The target is the head decoration protein from Azospirillum.

Target sequence: MTPASFSSQTSQPLPSLIAGDFPRVTRLVTIASGAGVLPAGAVLGRIAAGGKFTLSAAASSDGSEAVRAVLAEPVDASLSDVVAVVYLSGEFNAGELTFGAGHSAASAADALRDLSIFL

Starting nanobody, numbered sequentially along the chain: QLQLVESGGGLVQAGGSMRLSCAASGTISDLVVGWHRQAPGKQRELVAKILYDHGRYDDSVKGRFTISRDNTKNTVYLQMNSLKVEDTAVYYCAALDLYNDGYRYWGQGTQVTVSS

Co-folded model of the target and the binder:
């Protein structure tokens, strides 16, 4: 559900997560307990066993090292699983993304583009 | 399993136009469909993608190529204008299912040859 918004304040744009109008396909996913506090714009990977999501760190070996989605809303998954909305596609401002250790906008751009996530 | 069949390729004069079609064996309305190309001796590269009614283009083809879709025919088109010799390649249709872990289907390709 997208909130109805009057916010056509595009005449003086501030940096925002959304950079363009390529469609944002969304899905509810489970953010794994132990992922900590994550902001909107966190770049997530999927843990192969069980299919939960966490911040994508390049040195991981559980499948989440591969970038897969962008977190659409802030979560606190420090002590429990949290169900949250992610973007599976779209155009995003790279400066508003949060990358896990070992990833950056430059290093992840090609993998994200293959998923139709454009920076 | 979804099958993709490209058509419309052939020989065209530089500066000319050509329209490629990608016919799908099933519903593509919720898939990201795109065109890739591979020139001799080069790596395959993305040309354009479309999701719903929104297309996105590689910089090398912006303003010259247009991607579109007709969901009633399960078909995606690539209109190529102002063709250049460097556009010569095998053009492949690909479909990406974002809801199925990004599973990707490929066509067999159609040759486009641009002569000077």
């Amino acid at each position: 559900m997208t909130p109805a918004s009057f916010s056509s304040q595009t005449s003086q744009p501030l940096p925002s997560l959304i950079a363009g109008d390529f469609p944002r396909v969304t899905r509810l996913v489970t953010i794994a307990s132990g992922a900590g506090v994550l902001p909107a714009g966190a770049v997530l990977g999927r843990i192969a066993a069980g299919g939960k999501f966490t911040l994508s760190a390049a040195a991981s070996s559980d499948g989440s090292e591969a970038v897969r989605a962008v977190l659409a809303e802030p979560v606190d998954a420090s002590l429990s699983d949290v169900v949250a909305v992610v973007y599976l596609s779209g155009e995003f401002n790279a400066g508003e993304l949060t990358f896990g250790a070992g990833h950056s906008a430059a290093s992840a751009a090609d993998a994200l583009r293959d998923l139709s996530i454009f920076l | 399993q979804l099958q993709l069949v490209e058509s419309g390729g052939g020989l065209v004069q530089a500066g000319g136009s050509m329209r490629l079609s990608c016919a799908a064996s099933g519903t593509i309305s919720d898939l990201v469909v795109g065109w890739h190309r591979q020139a001799p001796g080069k790596q395959r590269e993305l040309v354009a993608k479309i999701l719903y009614d929104h297309g996105r283009y590689d910089d090398s083809v912006k303003g010259r190529f247009t991607i579109s879709r007709d969901n009633t025919k399960n078909t995606v088109y690539l209109q190529m204008n102002s063709l250049k010799v460097e556009d010569t390649a095998v053009y492949y249709c690909a479909a990406l299912d974002l809801y199925n872990d990004g599973y990707r289907y490929w066509g067999q390709g159609t040759q486009v040859t641009v002569s000077s």

All structures and binding outcomes here come from a prediction model, and none has been measured in an experiment.

The first variant, V32R, is a far poorer predicted binder than the starting design. Val32, in the nanobody's CDR1 loop, rests against target Ser116. With arginine there, the model cannot place the nanobody reliably, so there are no new contacts to interpret. A long, charged side chain may be hard to accommodate in these surroundings, and valine stays.

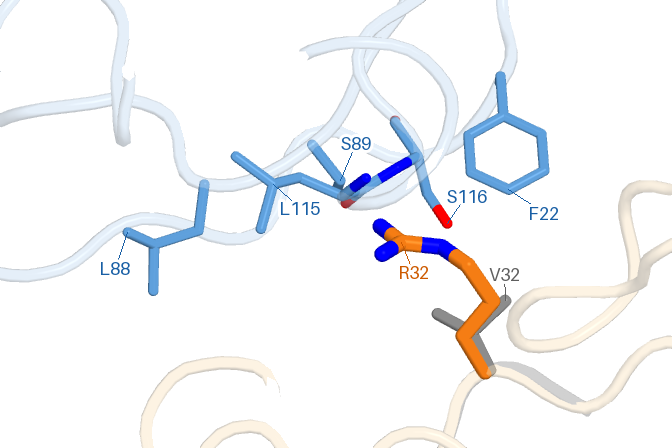
V32R laid onto the earlier pose near target Leu115 and Ser116, with the old side chain gray, the new one orange and target residues blue. Here and below, any dashes link polar atoms that lie close in one sampled model; the discussion ignores those that don't recur across predictions.

L98I, in CDR3, is predicted to weaken binding and is dropped. Leu98 lies against both Val25 and Leu88 of the target, while isoleucine keeps only Val25. The two side chains are the same size, but isoleucine branches closer to the backbone, which probably makes it worse at spanning this hydrophobic patch.

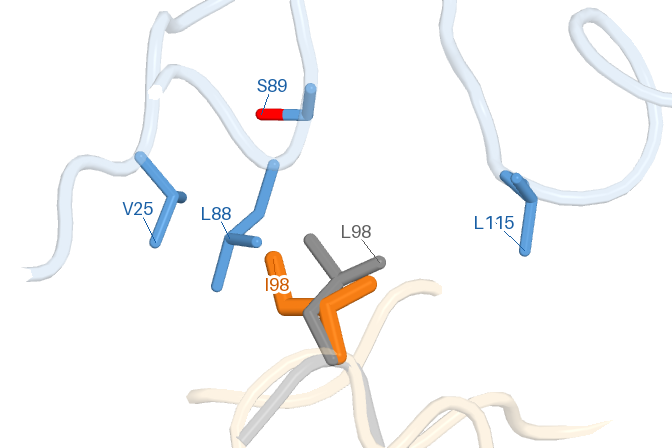
L98I beside target Val25 and Leu88.

With G102W, predicted binding is improved. Gly102, in CDR3, only grazes target Arg68, whereas tryptophan settles against target Arg46, Arg68 and Leu115. A broad aromatic ring can cover a leucine and lie along the flat, charged ends of arginines, which likely explains the gain. This becomes the best design so far.

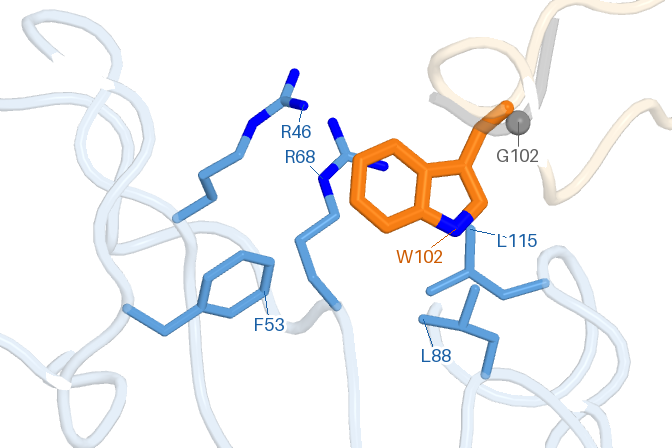
G102W among target Arg46, Phe53, Arg68 and Leu115.

The calculation disfavors L96F, so leucine stays. Binder Leu96 sits against target Leu115, but phenylalanine only skims that residue and its neighbors Asp114 and Ser116. Binder Trp102 also loses its contact with target Arg46, although binder Tyr99 gains one with target Arg27. The rigid ring seems to fit this spot less well than leucine does.

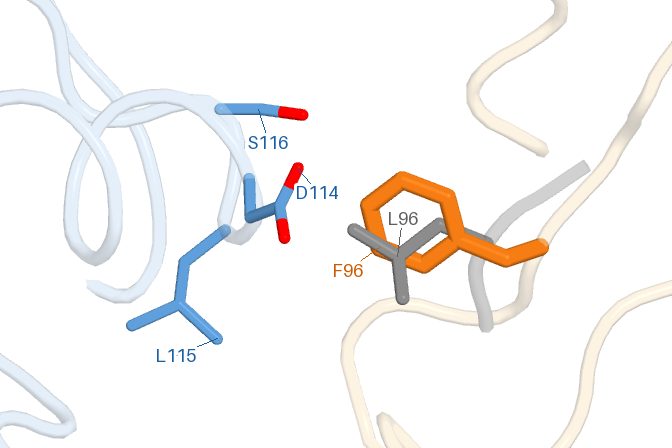
L96F next to target Asp114, Leu115 and Ser116.

Y99Q leaves predicted binding essentially unchanged. The binder's tyrosine leans on target Val25, while glutamine instead forms a hydrogen bond to the backbone of target Thr26. Trading a nonpolar contact for a polar one appears to come out even, and Tyr99 is retained.

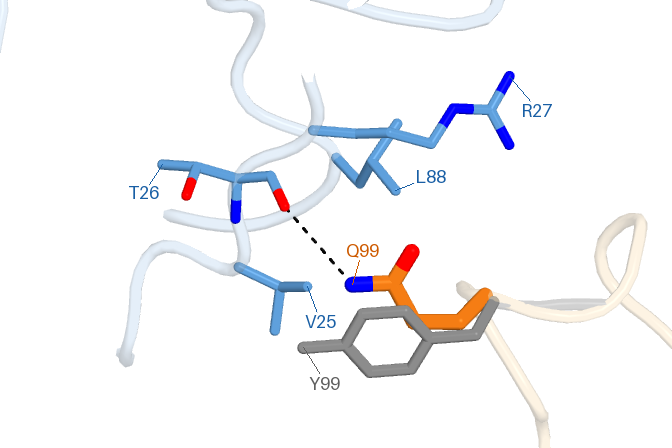
Y99Q alongside target Val25, Thr26 and Arg27.

K49Q, in CDR2, is predicted to stabilize the complex. Lys49 donates hydrogen bonds to target Ser116 and to the backbone of target Arg113 and Asp114. Glutamine keeps the Arg113 bond and lies against target Ser116 and Phe118. Salt bridges also appear elsewhere, from binder Arg56 to target Asp21 and from binder Asp58 to target Arg113, so the benefit may come from how the whole loop settles around a neutral side chain. Gln49 joins Trp102 in the best design so far.

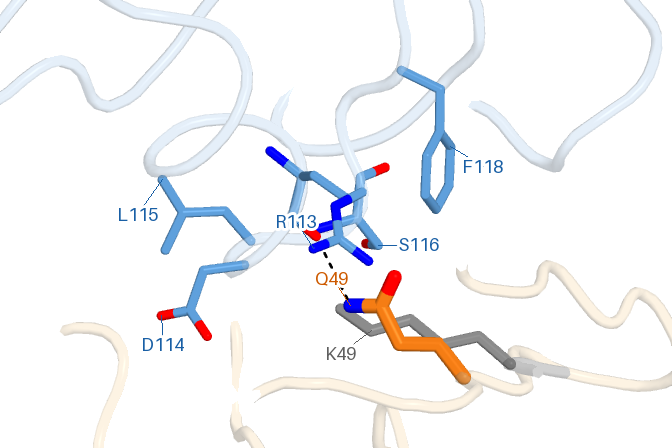
K49Q facing target Arg113, Ser116 and Phe118.

Predicted binding is sharply reduced by D58L+L96G+L98I, and the set is discarded. Beforehand, binder Asp58 pairs with target Arg113, while binder Leu96 and Leu98 cover target Leu115, Val25 and Leu88. The variant has no dependable modelled position. Removing a charge and a hydrophobic side chain while repeating the unfavorable L98I could all contribute, but their shares cannot be separated.

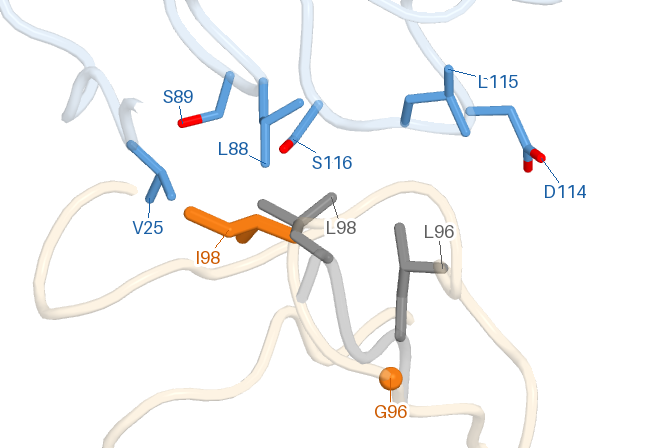
L98I and L96G laid onto the earlier pose near target Val25, Leu88 and Leu115.

Y52N+H54Y+W102P is a much poorer predicted binder and is also set aside. Asn52 hardly reaches target Pro23, where the binder's tyrosine rested. Tyr54 keeps Pro23 but loses the histidine's contacts with target Asp21 and Phe22. Pro102 still meets target Arg68 and Leu115, but not Arg46 and Phe53, which the tryptophan covers in the best design so far. Hydrogen bonds shift elsewhere, and binder Arg56 loses its salt bridge to Asp21. Thinner contact in both CDR2 and CDR3 is a plausible cause, though no single replacement can be blamed.

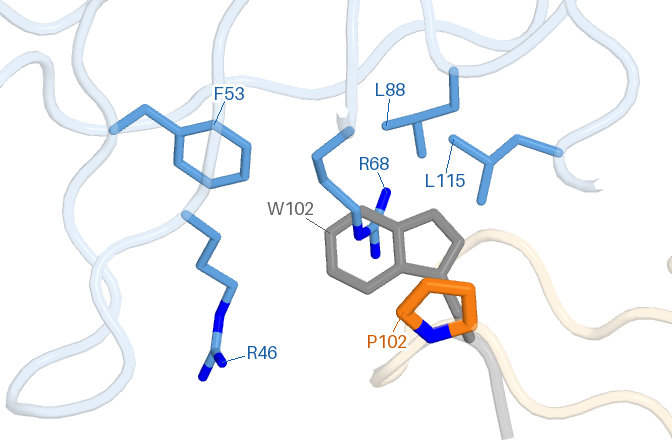
W102P among target Arg46, Phe53, Arg68 and Leu115.

Q49K+Y99L+W102G is predicted to destabilize the complex. Binder Lys49 recovers its original hydrogen bonds, and Gly102 gives up the tryptophan's broad contact. Leu99 still touches target Val25 and Arg27 but lacks the bond that tyrosine now makes to the target's Thr26 backbone. Binder Asp101 gains a salt bridge, while binder Arg56 and Arg104 each lose one. Undoing two earlier gains could account for the result without any harm from Y99L, and none of these replacements is kept.

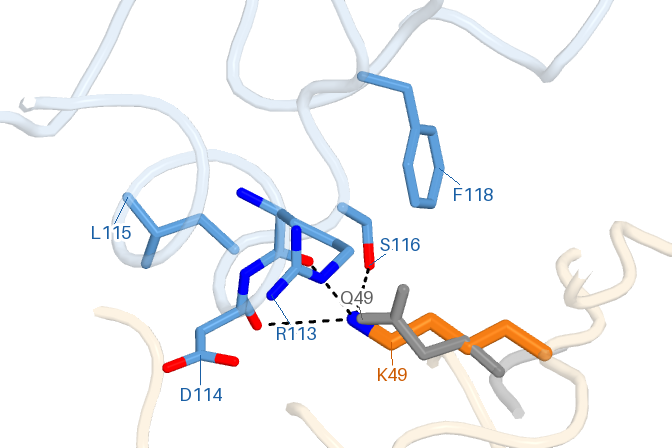
Q49K facing target Arg113, Asp114 and Ser116.

V32R+Y99Q+Y103K is predicted to strengthen binding and becomes the best design so far. Where valine simply touched target Ser116, Arg32 forms hydrogen bonds to it and to the backbone of target Asp114. Gln99 keeps the contacts with target Val25 and Thr26 but leaves Arg27, which gains a salt bridge with binder Asp101. Neither tyrosine nor lysine at binder position 103 contacts the target consistently.

V32R alone was strongly disfavored in the starting design, where binder Lys49 already bonded to Asp114 and Ser116. One reading is that two positive side chains competed for the same site, and neutral Gln49 makes room for arginine. Other positions differ too, however, and the gain belongs to the three replacements together.

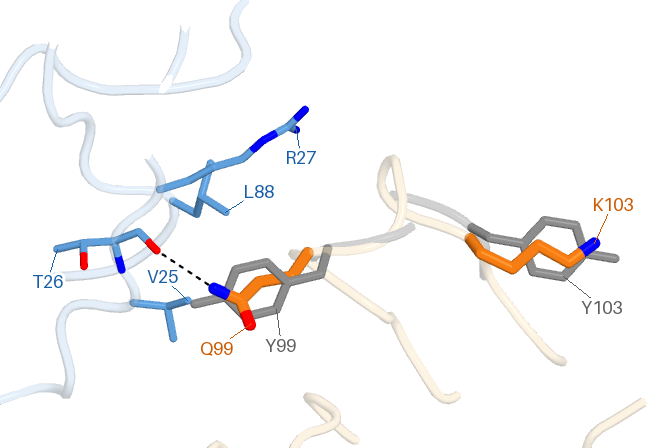
Y99Q and Y103K, shown with target Val25, Thr26 and Arg27.

D101E makes no appreciable difference to predicted binding. Binder Asp101 forms salt bridges with target Arg27 and Arg46, and glutamate preserves both. The flexible arginines can presumably adjust to the longer side chain. Aspartate stays.

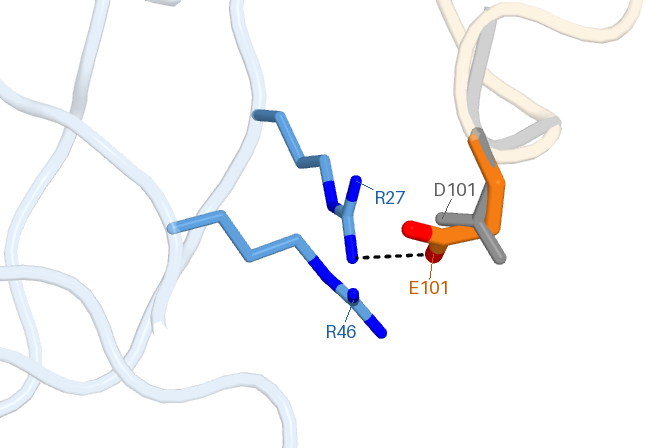
D101E with target Arg27 and Arg46.

The calculation is indifferent to Y57W, which is not adopted. Binder Tyr57 only brushes target Arg113, and tryptophan finds no lasting contact. A larger ring seems to offer little at the fringe of the interface.

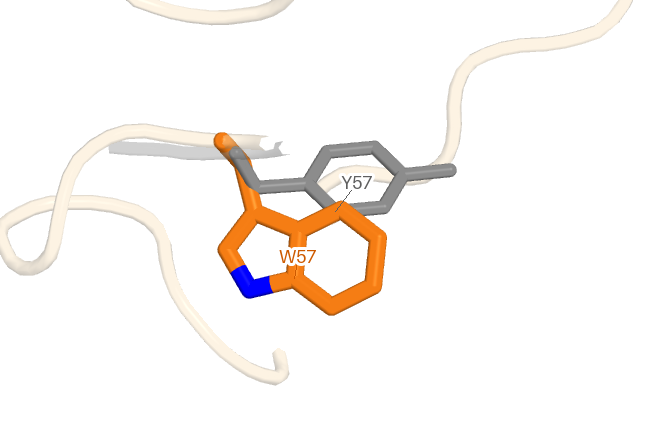
Y57W, with no target residue close enough to be drawn.

R104K is about as good a predicted binder as the best design so far, which keeps its arginine. Lysine loses the salt bridge from Arg104 to target Asp114, and binder Leu46 loses its hold on target Arg113. The contacts do not explain why these losses cost so little.

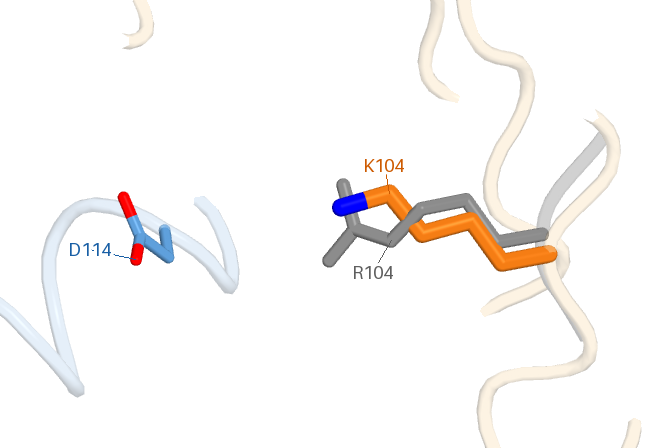
R104K near target Asp114.

With D58S, predicted binding is about the same, and aspartate is retained. The earlier salt bridge from binder Asp58 to target Arg113 has already faded to a glancing contact in the best design so far. Serine touches Arg113 just as lightly, so there is apparently little to lose.

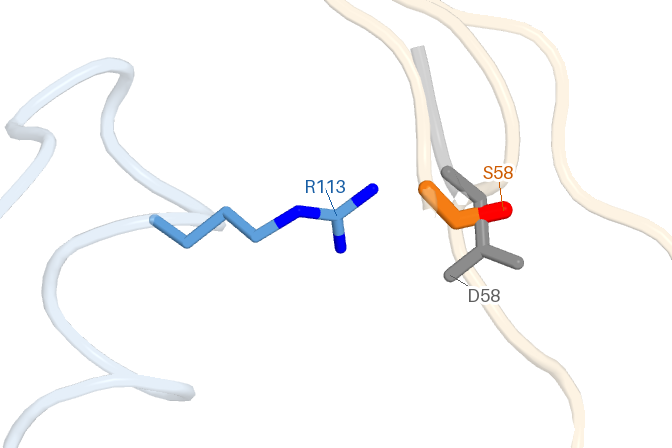
D58S near target Arg113.

L51Y+L96I+R104Y is strongly disfavored by the calculation and is dropped. Before the change, binder Leu51 sits against target Phe22 and Pro23, binder Leu96 meets target Leu115, and binder Arg104 pairs with target Asp114. Afterward, the model finds no convincing arrangement of the complex. Reshaping both hydrophobic contacts may spoil the fit, but none of these replacements is tested alone.

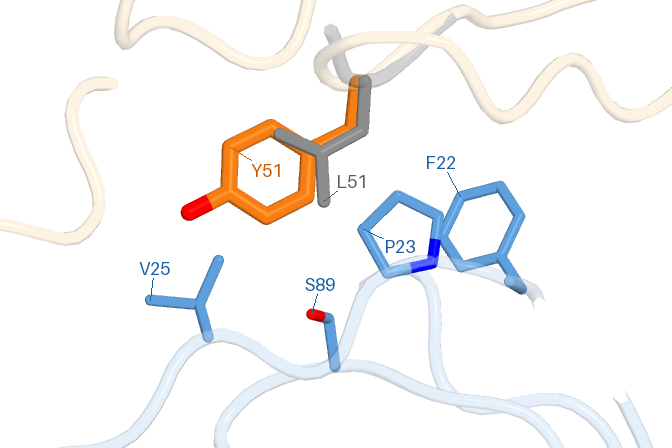
L51Y laid onto the earlier pose near target Phe22 and Pro23.

D101N neither strengthens nor weakens predicted binding noticeably, so Asp101 remains. The binder's salt bridges to target Arg27 and Arg46 give way to a hydrogen bond from asparagine to Arg27. This suggests that a polar group is enough here, even without a charge.

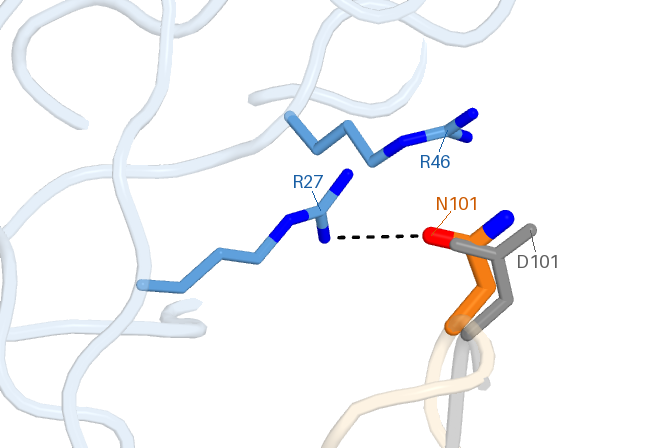
D101N with target Arg27 and Arg46.

The best design overall carries V32R+K49Q+Y99Q+G102W+Y103K. It is a far better predicted binder than the starting nanobody, and its interface is modelled with confidence.

Final sequence: QLQLVESGGGLVQAGGSMRLSCAASGTISDLRVGWHRQAPGKQRELVAQILYDHGRYDDSVKGRFTISRDNTKNTVYLQMNSLKVEDTAVYYCAALDLQNDWKRYWGQGTQVTVSS

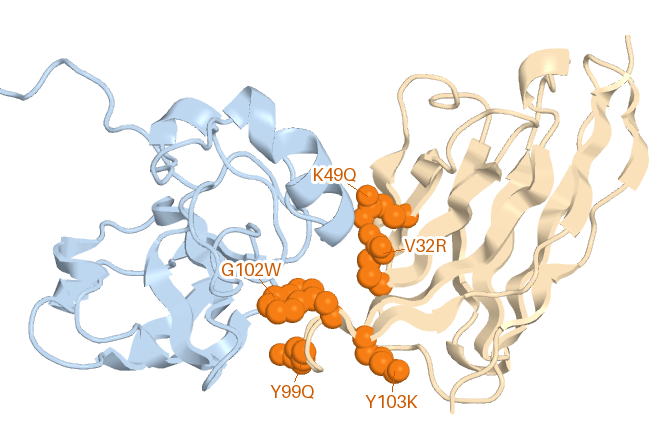
The final complex, with the target pale blue, the binder pale orange and the side chains that differ from the start as orange spheres.

Against this target, the predictions favor well-fitted nonpolar contacts bordered by hydrogen bonds. In CDR3, that means a large aromatic at position 102 to cover target Arg46, Phe53, Arg68 and Leu115, plus leucines at 96 and 98 for target Leu115, Val25 and Leu88. In CDR2, the favored design keeps Leu51, Tyr52 and His54 around target Phe22 and Pro23, though these are varied only in combinations. Binder Arg56, which pairs with target Glu91, is never varied.

The target's stretch from Arg113 to Ser116 suits hydrogen bond donors: a neutral glutamine at binder position 49 and, in its company, arginine at 32. The calculation is more tolerant elsewhere in the binder, accepting tyrosine or glutamine at 99, an acid or amide at 101, and the single replacements tried at 57, 58 and 104. It argues against reshaping the leucines at 96 and 98, giving up Trp102, or introducing Arg32 while Lys49 is still in place.